# Shaping an antibody against a DUF465 protein

This antibody Fv covers a mostly helical surface of a DUF465 domain-containing protein from Alphaproteobacteria. Leucines and alanines form a hydrophobic patch there, among acidic side chains, arginines and a lysine.

Target sequence: MNKRSDLAMANEDVLRVELEVFRREHRDLDEAIEALEEKGTADALTIRRLKKQKLVLKDKIALIEDRLLPDIIA

Starting antibody: VH: QVQLVQSGAEVKKPGASVKVSCKASGYIPYTSAFNWMRQAPGQGLEWMGWIIVIMDFAKYADKFQGRVTFTLDTSISTAYMELSRLRSDDTAVYYCARSKFITGELEYWGQGTLVTVSS VL: DVVMTQSPLSLPVTLGQPASISCRSSQSVQGSKVTNWLHWYLQKPGQSPQLLIYKASNRASGVPDRFSGSGSGTDFTLKISRVEAEDVGVYYCMQTMGLPPTFGQGTKLEIK

All structures and binding outcomes here come from computation, not measurement. Residues are numbered sequentially along each chain, and antibody residues are labelled VH or VL. Each design is built from and compared with the reference, the best design so far.

## 1. VH Thr31Arg and VH Thr103Val

VH Thr31 rests against target Asp28 and Leu29, while VH Thr103 touches target Leu36 and hydrogen-bonds to Lys39. Mutating both is predicted to weaken binding greatly. The variant has no reliable placement on the target. Arginine may crowd the helix, and valine lacks threonine's hydroxyl, but their effects cannot be separated.

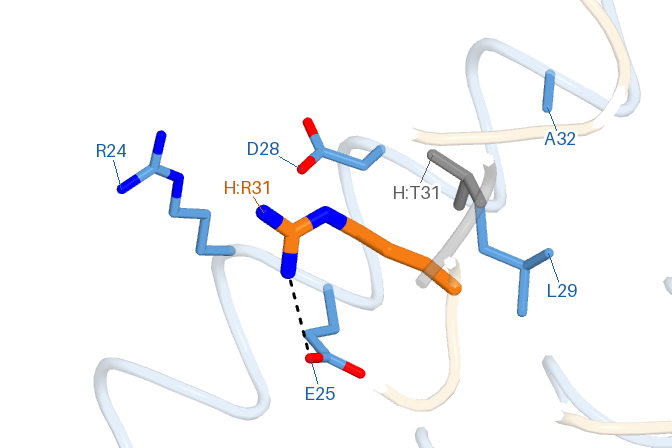
VH Thr31Arg near target Asp28 and Leu29, with the old side chain gray, the new one orange and target residues blue. Each close-up shows one of several predicted models, with close polar atoms joined by dashes; the text follows the consensus of the predictions, so the two can differ.

## 2. VH Phe57Asp and VL Gly31Tyr

VH Phe57, in CDR-H2, lies against target Arg49, and VL Gly31, in CDR-L1, grazes target Glu38. This design underperforms badly in silico. With no trustworthy complex to inspect, either the lost ring or the added bulk could be responsible.

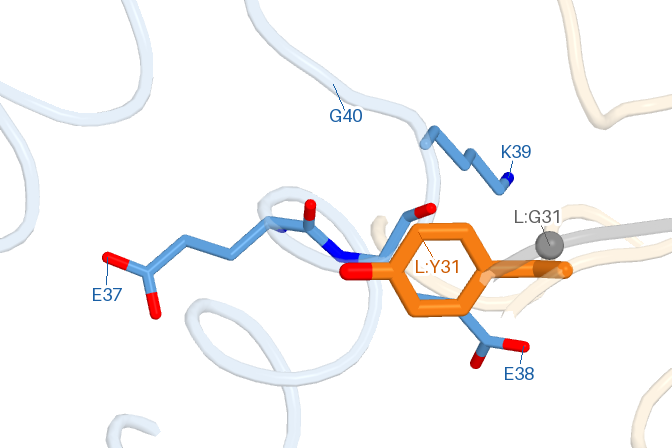
VL Gly31Tyr overlaid on the reference pose, near target Glu38 and Lys39.

## 3. VH Thr103Trp and VL Met97Trp

Both original residues contact target Lys39, and VH Thr103 also reaches target Leu36. The double tryptophan is a far poorer predicted binder. Its position is uncertain, but such large rings plausibly overfill the space around that lysine.

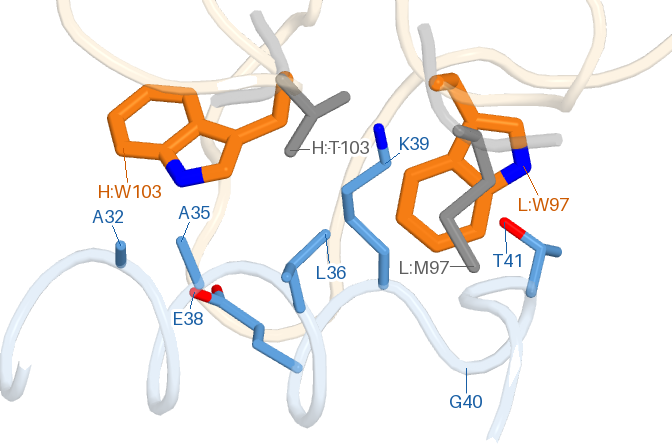
VH Thr103Trp and VL Met97Trp around target Leu36 and Lys39.

## 4. VH Thr31Gln and VL Leu99Tyr

VH Thr31 sits on target Asp28 and Leu29, whereas VL Leu99 only brushes target Asp43. By the model, the mutant is less likely to bind, and its contacts are unresolved. A longer side chain at VH 31 is again a suspect, though again it comes with another mutation.

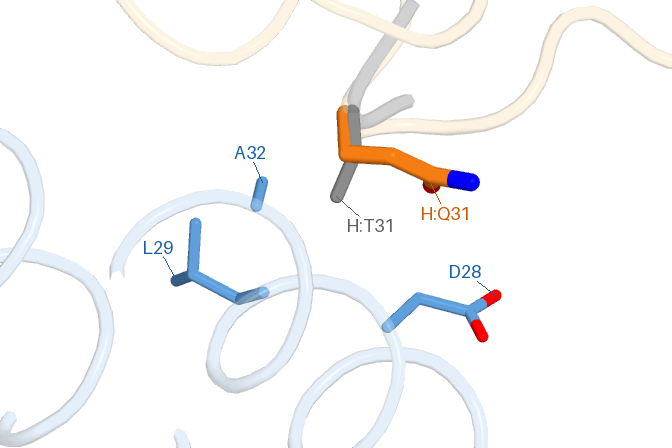
VH Thr31Gln beside target Asp28, Leu29 and Ala32.

## 5. VL Gly31Glu

This time VL Gly31, at the edge of target Glu38, changes alone. Predicted binding falls sharply, and no dependable complex emerges. Glutamate may repel the acidic target surface nearby. A need for glycine's small size or flexibility would also fit design 2.

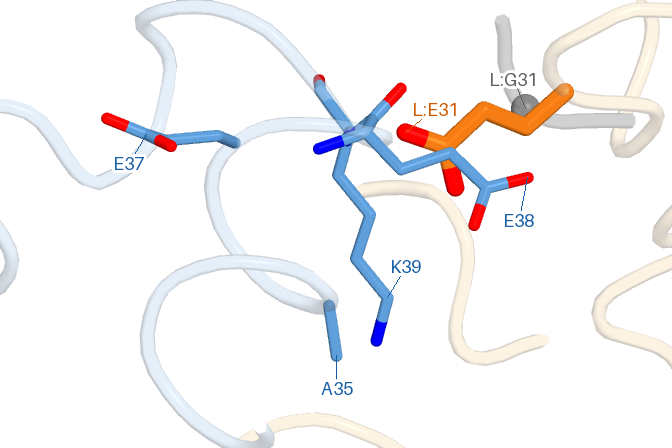
VL Gly31Glu overlaid on the reference pose, near target Glu37 and Glu38.

## 6. VH Met55Gln and VH Thr103Ala

VH Met55 lies across target Arg49 and Leu50, and VH Thr103 meets target Leu36 and Lys39. The design performs about equally in silico, so neither mutation is kept.

VH Gln55 only skims target Arg49, while VH Ala103 has a backbone hydrogen bond to target Lys39. Some hydrophobic contacts disappear elsewhere, but gains such as a salt bridge from VH Lys100 to target Glu31 may compensate.

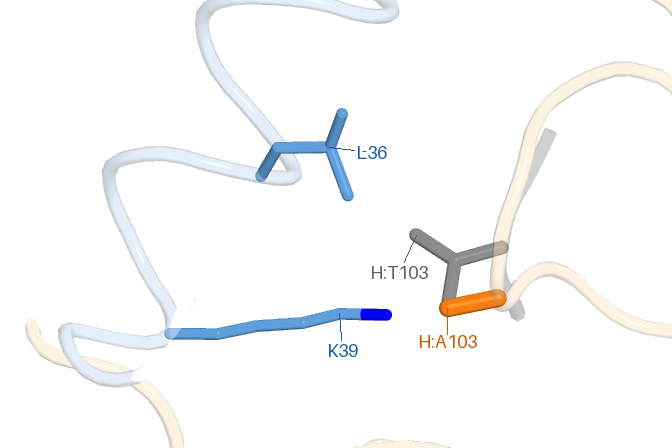
VH Thr103Ala beside target Leu36 and Lys39.

## 7. VH Phe101Met

In CDR-H3, VH Phe101 covers target Asp28, Glu31 and Ala32. Methionine leaves predicted binding essentially unchanged and is not adopted. It covers the same residues, suggesting that a sizeable hydrophobic side chain suffices without a ring.

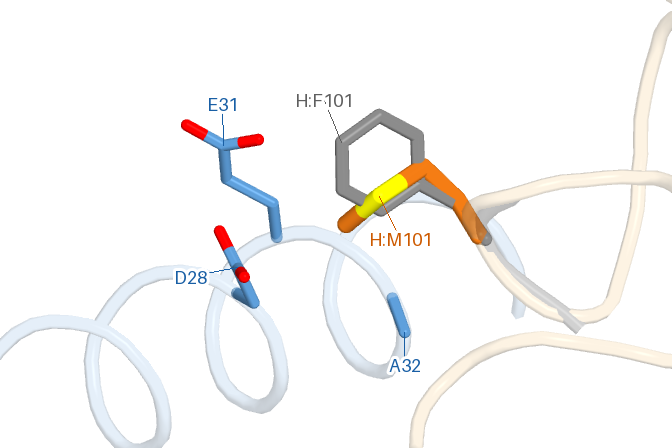
VH Phe101Met against target Asp28, Glu31 and Ala32.

## 8. VH Ile102Met and VL Gly31His

VH Ile102 nestles among target Ala32, Leu36 and Leu50, and VL Gly31 lightly touches target Glu38. The model rates this pair much less likely to bind and cannot place it reliably. Every replacement of VL Gly31 so far accompanies a large drop, which points to that site without clearing the methionine.

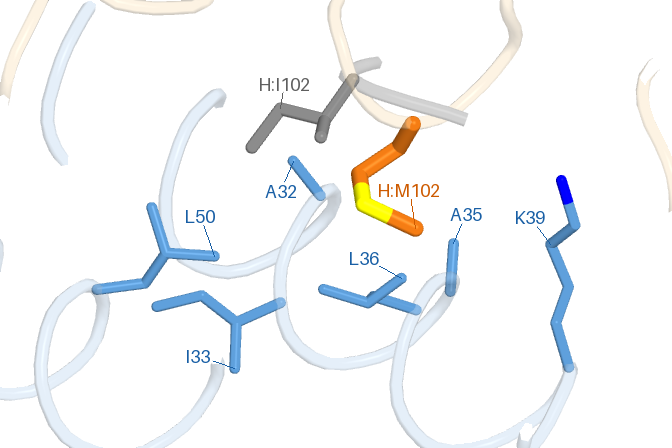
VH Ile102Met among target Ala32, Leu36 and Leu50.

## 9. VH Ile54Asn

VH Ile54 contacts target Leu29 and Gln53. With asparagine, the antibody is a comparable predicted binder, and the starting design remains the reference. VH Asn54 makes no lasting contact, but VH Tyr30 picks up both target residues, perhaps offsetting the loss.

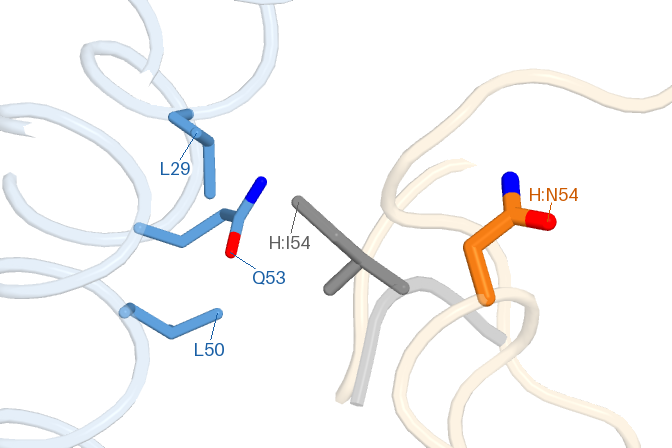
VH Ile54Asn near target Leu29, Leu50 and Gln53.

## 10. VH Ile102Tyr

VH Ile102 makes purely hydrophobic contacts with target Ala32, Leu36 and Leu50. Tyrosine outperforms it in silico, and this design becomes the reference.

The ring lies along target Glu31, Ala32, Ala35 and Leu36, and the residue adds a hydrogen bond to Glu31 and a backbone one to Lys39. Small alanines probably leave room for a flat ring, while the hydroxyl suits the acidic border. That appears to outweigh contacts lost by VH Thr31 and VH Ile54.

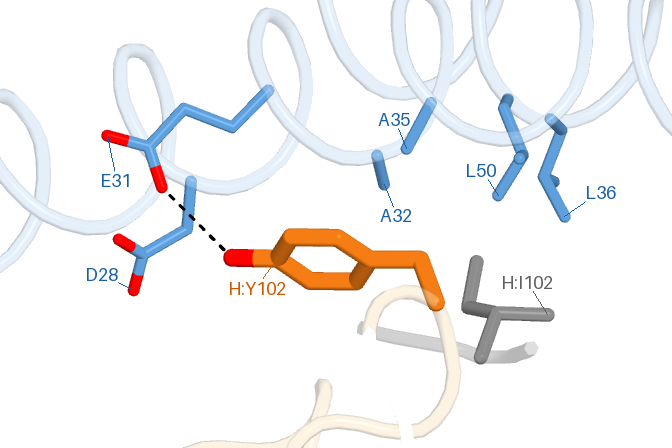
VH Ile102Tyr along target Glu31, Ala32, Ala35 and Leu36.

## 11. VH Tyr102Lys and VL Ser32Tyr

VH Tyr102 spans the target helix from Glu31 to Lys39, and VL Ser32 hydrogen-bonds to the backbone of target Glu38. Together these mutations are predicted to weaken binding severely. No credible complex results. Lysine may be a poor substitute for the ring, though this pair alone cannot assign blame.

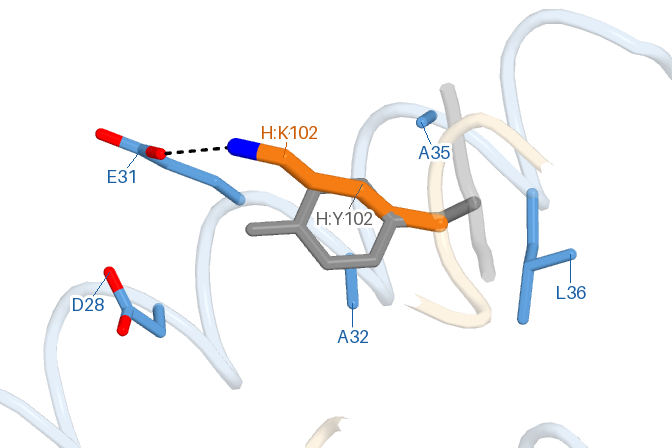
VH Tyr102Lys near target Glu31, Ala32 and Leu36.

## 12. VL Thr96Trp

VL Thr96, in CDR-L3, hydrogen-bonds through its backbone to target Lys39. The tryptophan version is a poorer predicted binder. That bond survives, and VH even gains contacts, so the interface offers no clear explanation.

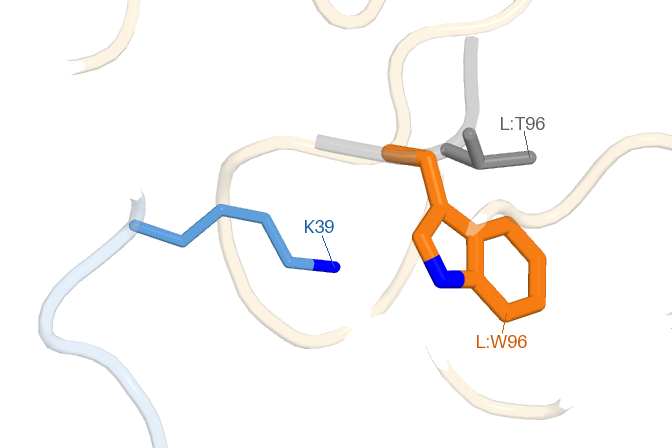
VL Thr96Trp beside target Lys39.

## 13. VL Ser32Tyr

VL Ser32 holds the backbone of target Glu38 through both its own backbone and its hydroxyl. Mutated alone, it makes little difference to predicted binding, and serine stays.

Tyrosine trades those hydrogen bonds for packing against target Glu38, while VL Lys33 gains a salt bridge to target Glu34. This tolerance implicates VH Tyr102Lys in the drop in design 11.

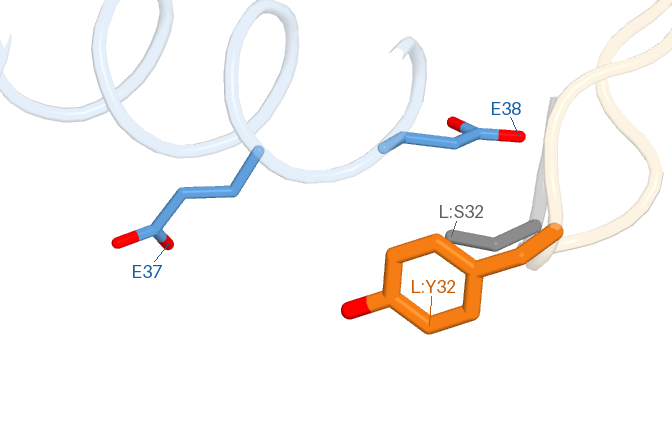
VL Ser32Tyr beside target Glu37 and Glu38.

## 14. VH Thr103Trp

In the current reference, VH Thr103 makes only glancing contact with target Lys39. Tryptophan underperforms by a wide margin in silico, leaving the binding arrangement uncertain. As in design 3, crowding is a likely cause: a lightly engaged residue need not have room to grow.

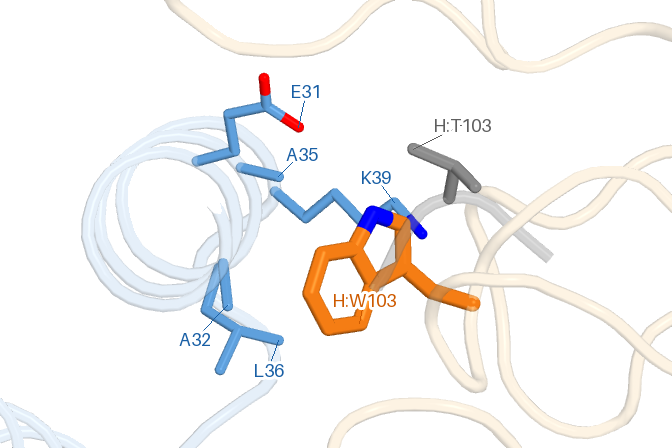
VH Thr103Trp overlaid on the reference pose, near target Ala35, Leu36 and Lys39.

## 15. VH Tyr30Ile

VH Tyr30, in CDR-H1, leans on target Glu25 and Leu29. Isoleucine is predicted to strengthen binding and joins VH Tyr102 in the reference. It touches the same residues, and neighboring VH Thr31 regains contact with target Asp28. The more compact side chain may let the loop settle against the helix.

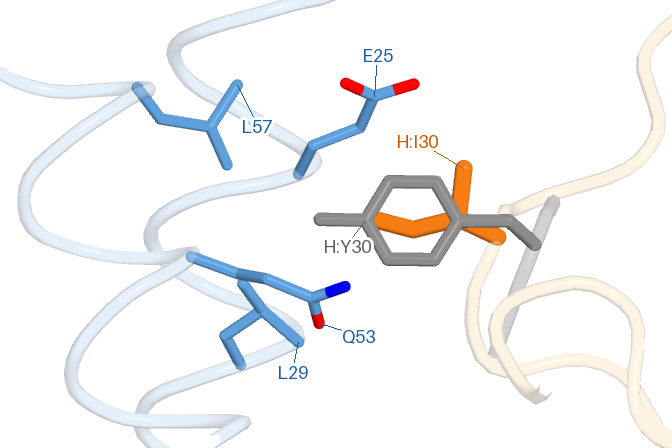
VH Tyr30Ile against target Glu25 and Leu29.

## 16. VH Met55Phe and VH Phe57Glu

In this reference, VH Met55 just reaches target Thr46, and VH Phe57 has no consistent partner. The double mutant is a better predicted binder and becomes the reference.

VH Phe55 presses against target Arg49 and Leu50, while VH Glu57 forms a salt bridge with Arg49. Arginine offers both a packing surface and a positive charge, so the pair seems complementary, though neither mutation can be credited alone.

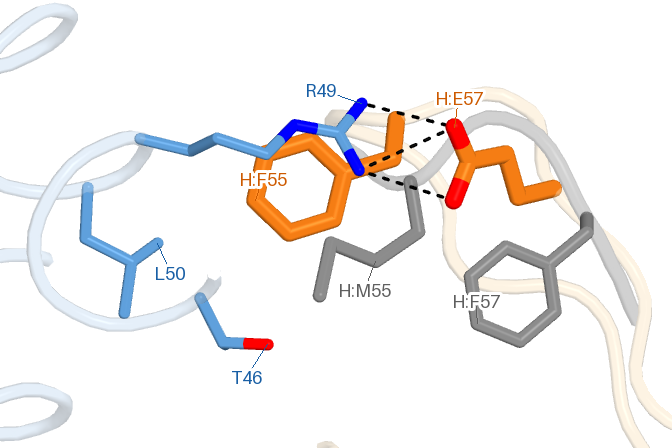
VH Met55Phe and VH Phe57Glu near target Thr46, Arg49 and Leu50.

## What this target wants from a binder

Design 16 is the best overall, carrying VH Tyr30Ile, Met55Phe, Phe57Glu and Ile102Tyr with VL unchanged. It is a far better predicted binder than the start, although confidence in its modelled interface is moderate.

Final antibody: VH: QVQLVQSGAEVKKPGASVKVSCKASGYIPITSAFNWMRQAPGQGLEWMGWIIVIFDEAKYADKFQGRVTFTLDTSISTAYMELSRLRSDDTAVYYCARSKFYTGELEYWGQGTLVTVSS VL: DVVMTQSPLSLPVTLGQPASISCRSSQSVQGSKVTNWLHWYLQKPGQSPQLLIYKASNRASGVPDRFSGSGSGTDFTLKISRVEAEDVGVYYCMQTMGLPPTFGQGTKLEIK

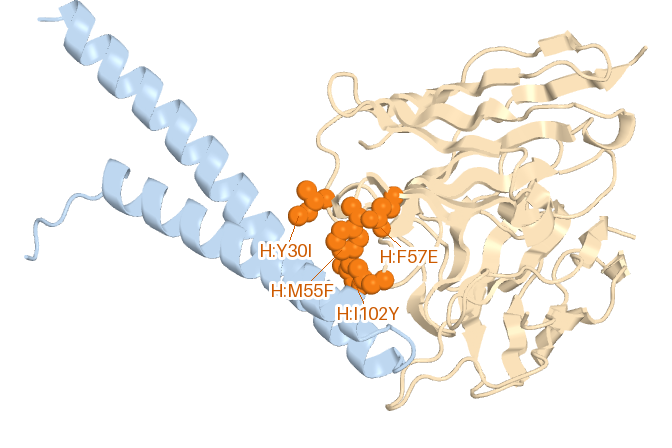
The final complex, with the target pale blue, the antibody pale orange and mutated side chains as orange spheres.

The predictions favor tyrosine at VH 102, covering target Ala32, Ala35 and Leu36 while hydrogen-bonding to Glu31. They favor a compact hydrophobic residue at VH 30 against target Leu29, and an aromatic at VH 55 paired with an acid at VH 57 around target Arg49. VL holds target Glu38 and Lys39, largely through backbone hydrogen bonds from VL Ser32, Val34, Thr35 and Thr96.

Methionine at VH 101, asparagine at VH 54 and tyrosine at VL 32 appear tolerated in the designs tested. The predictions argue for keeping glycine at VL 31 and, less certainly, threonine at VH 31. They disfavor tryptophan at VH 103 or VL 96, both near target Lys39, and probably lysine at VH 102.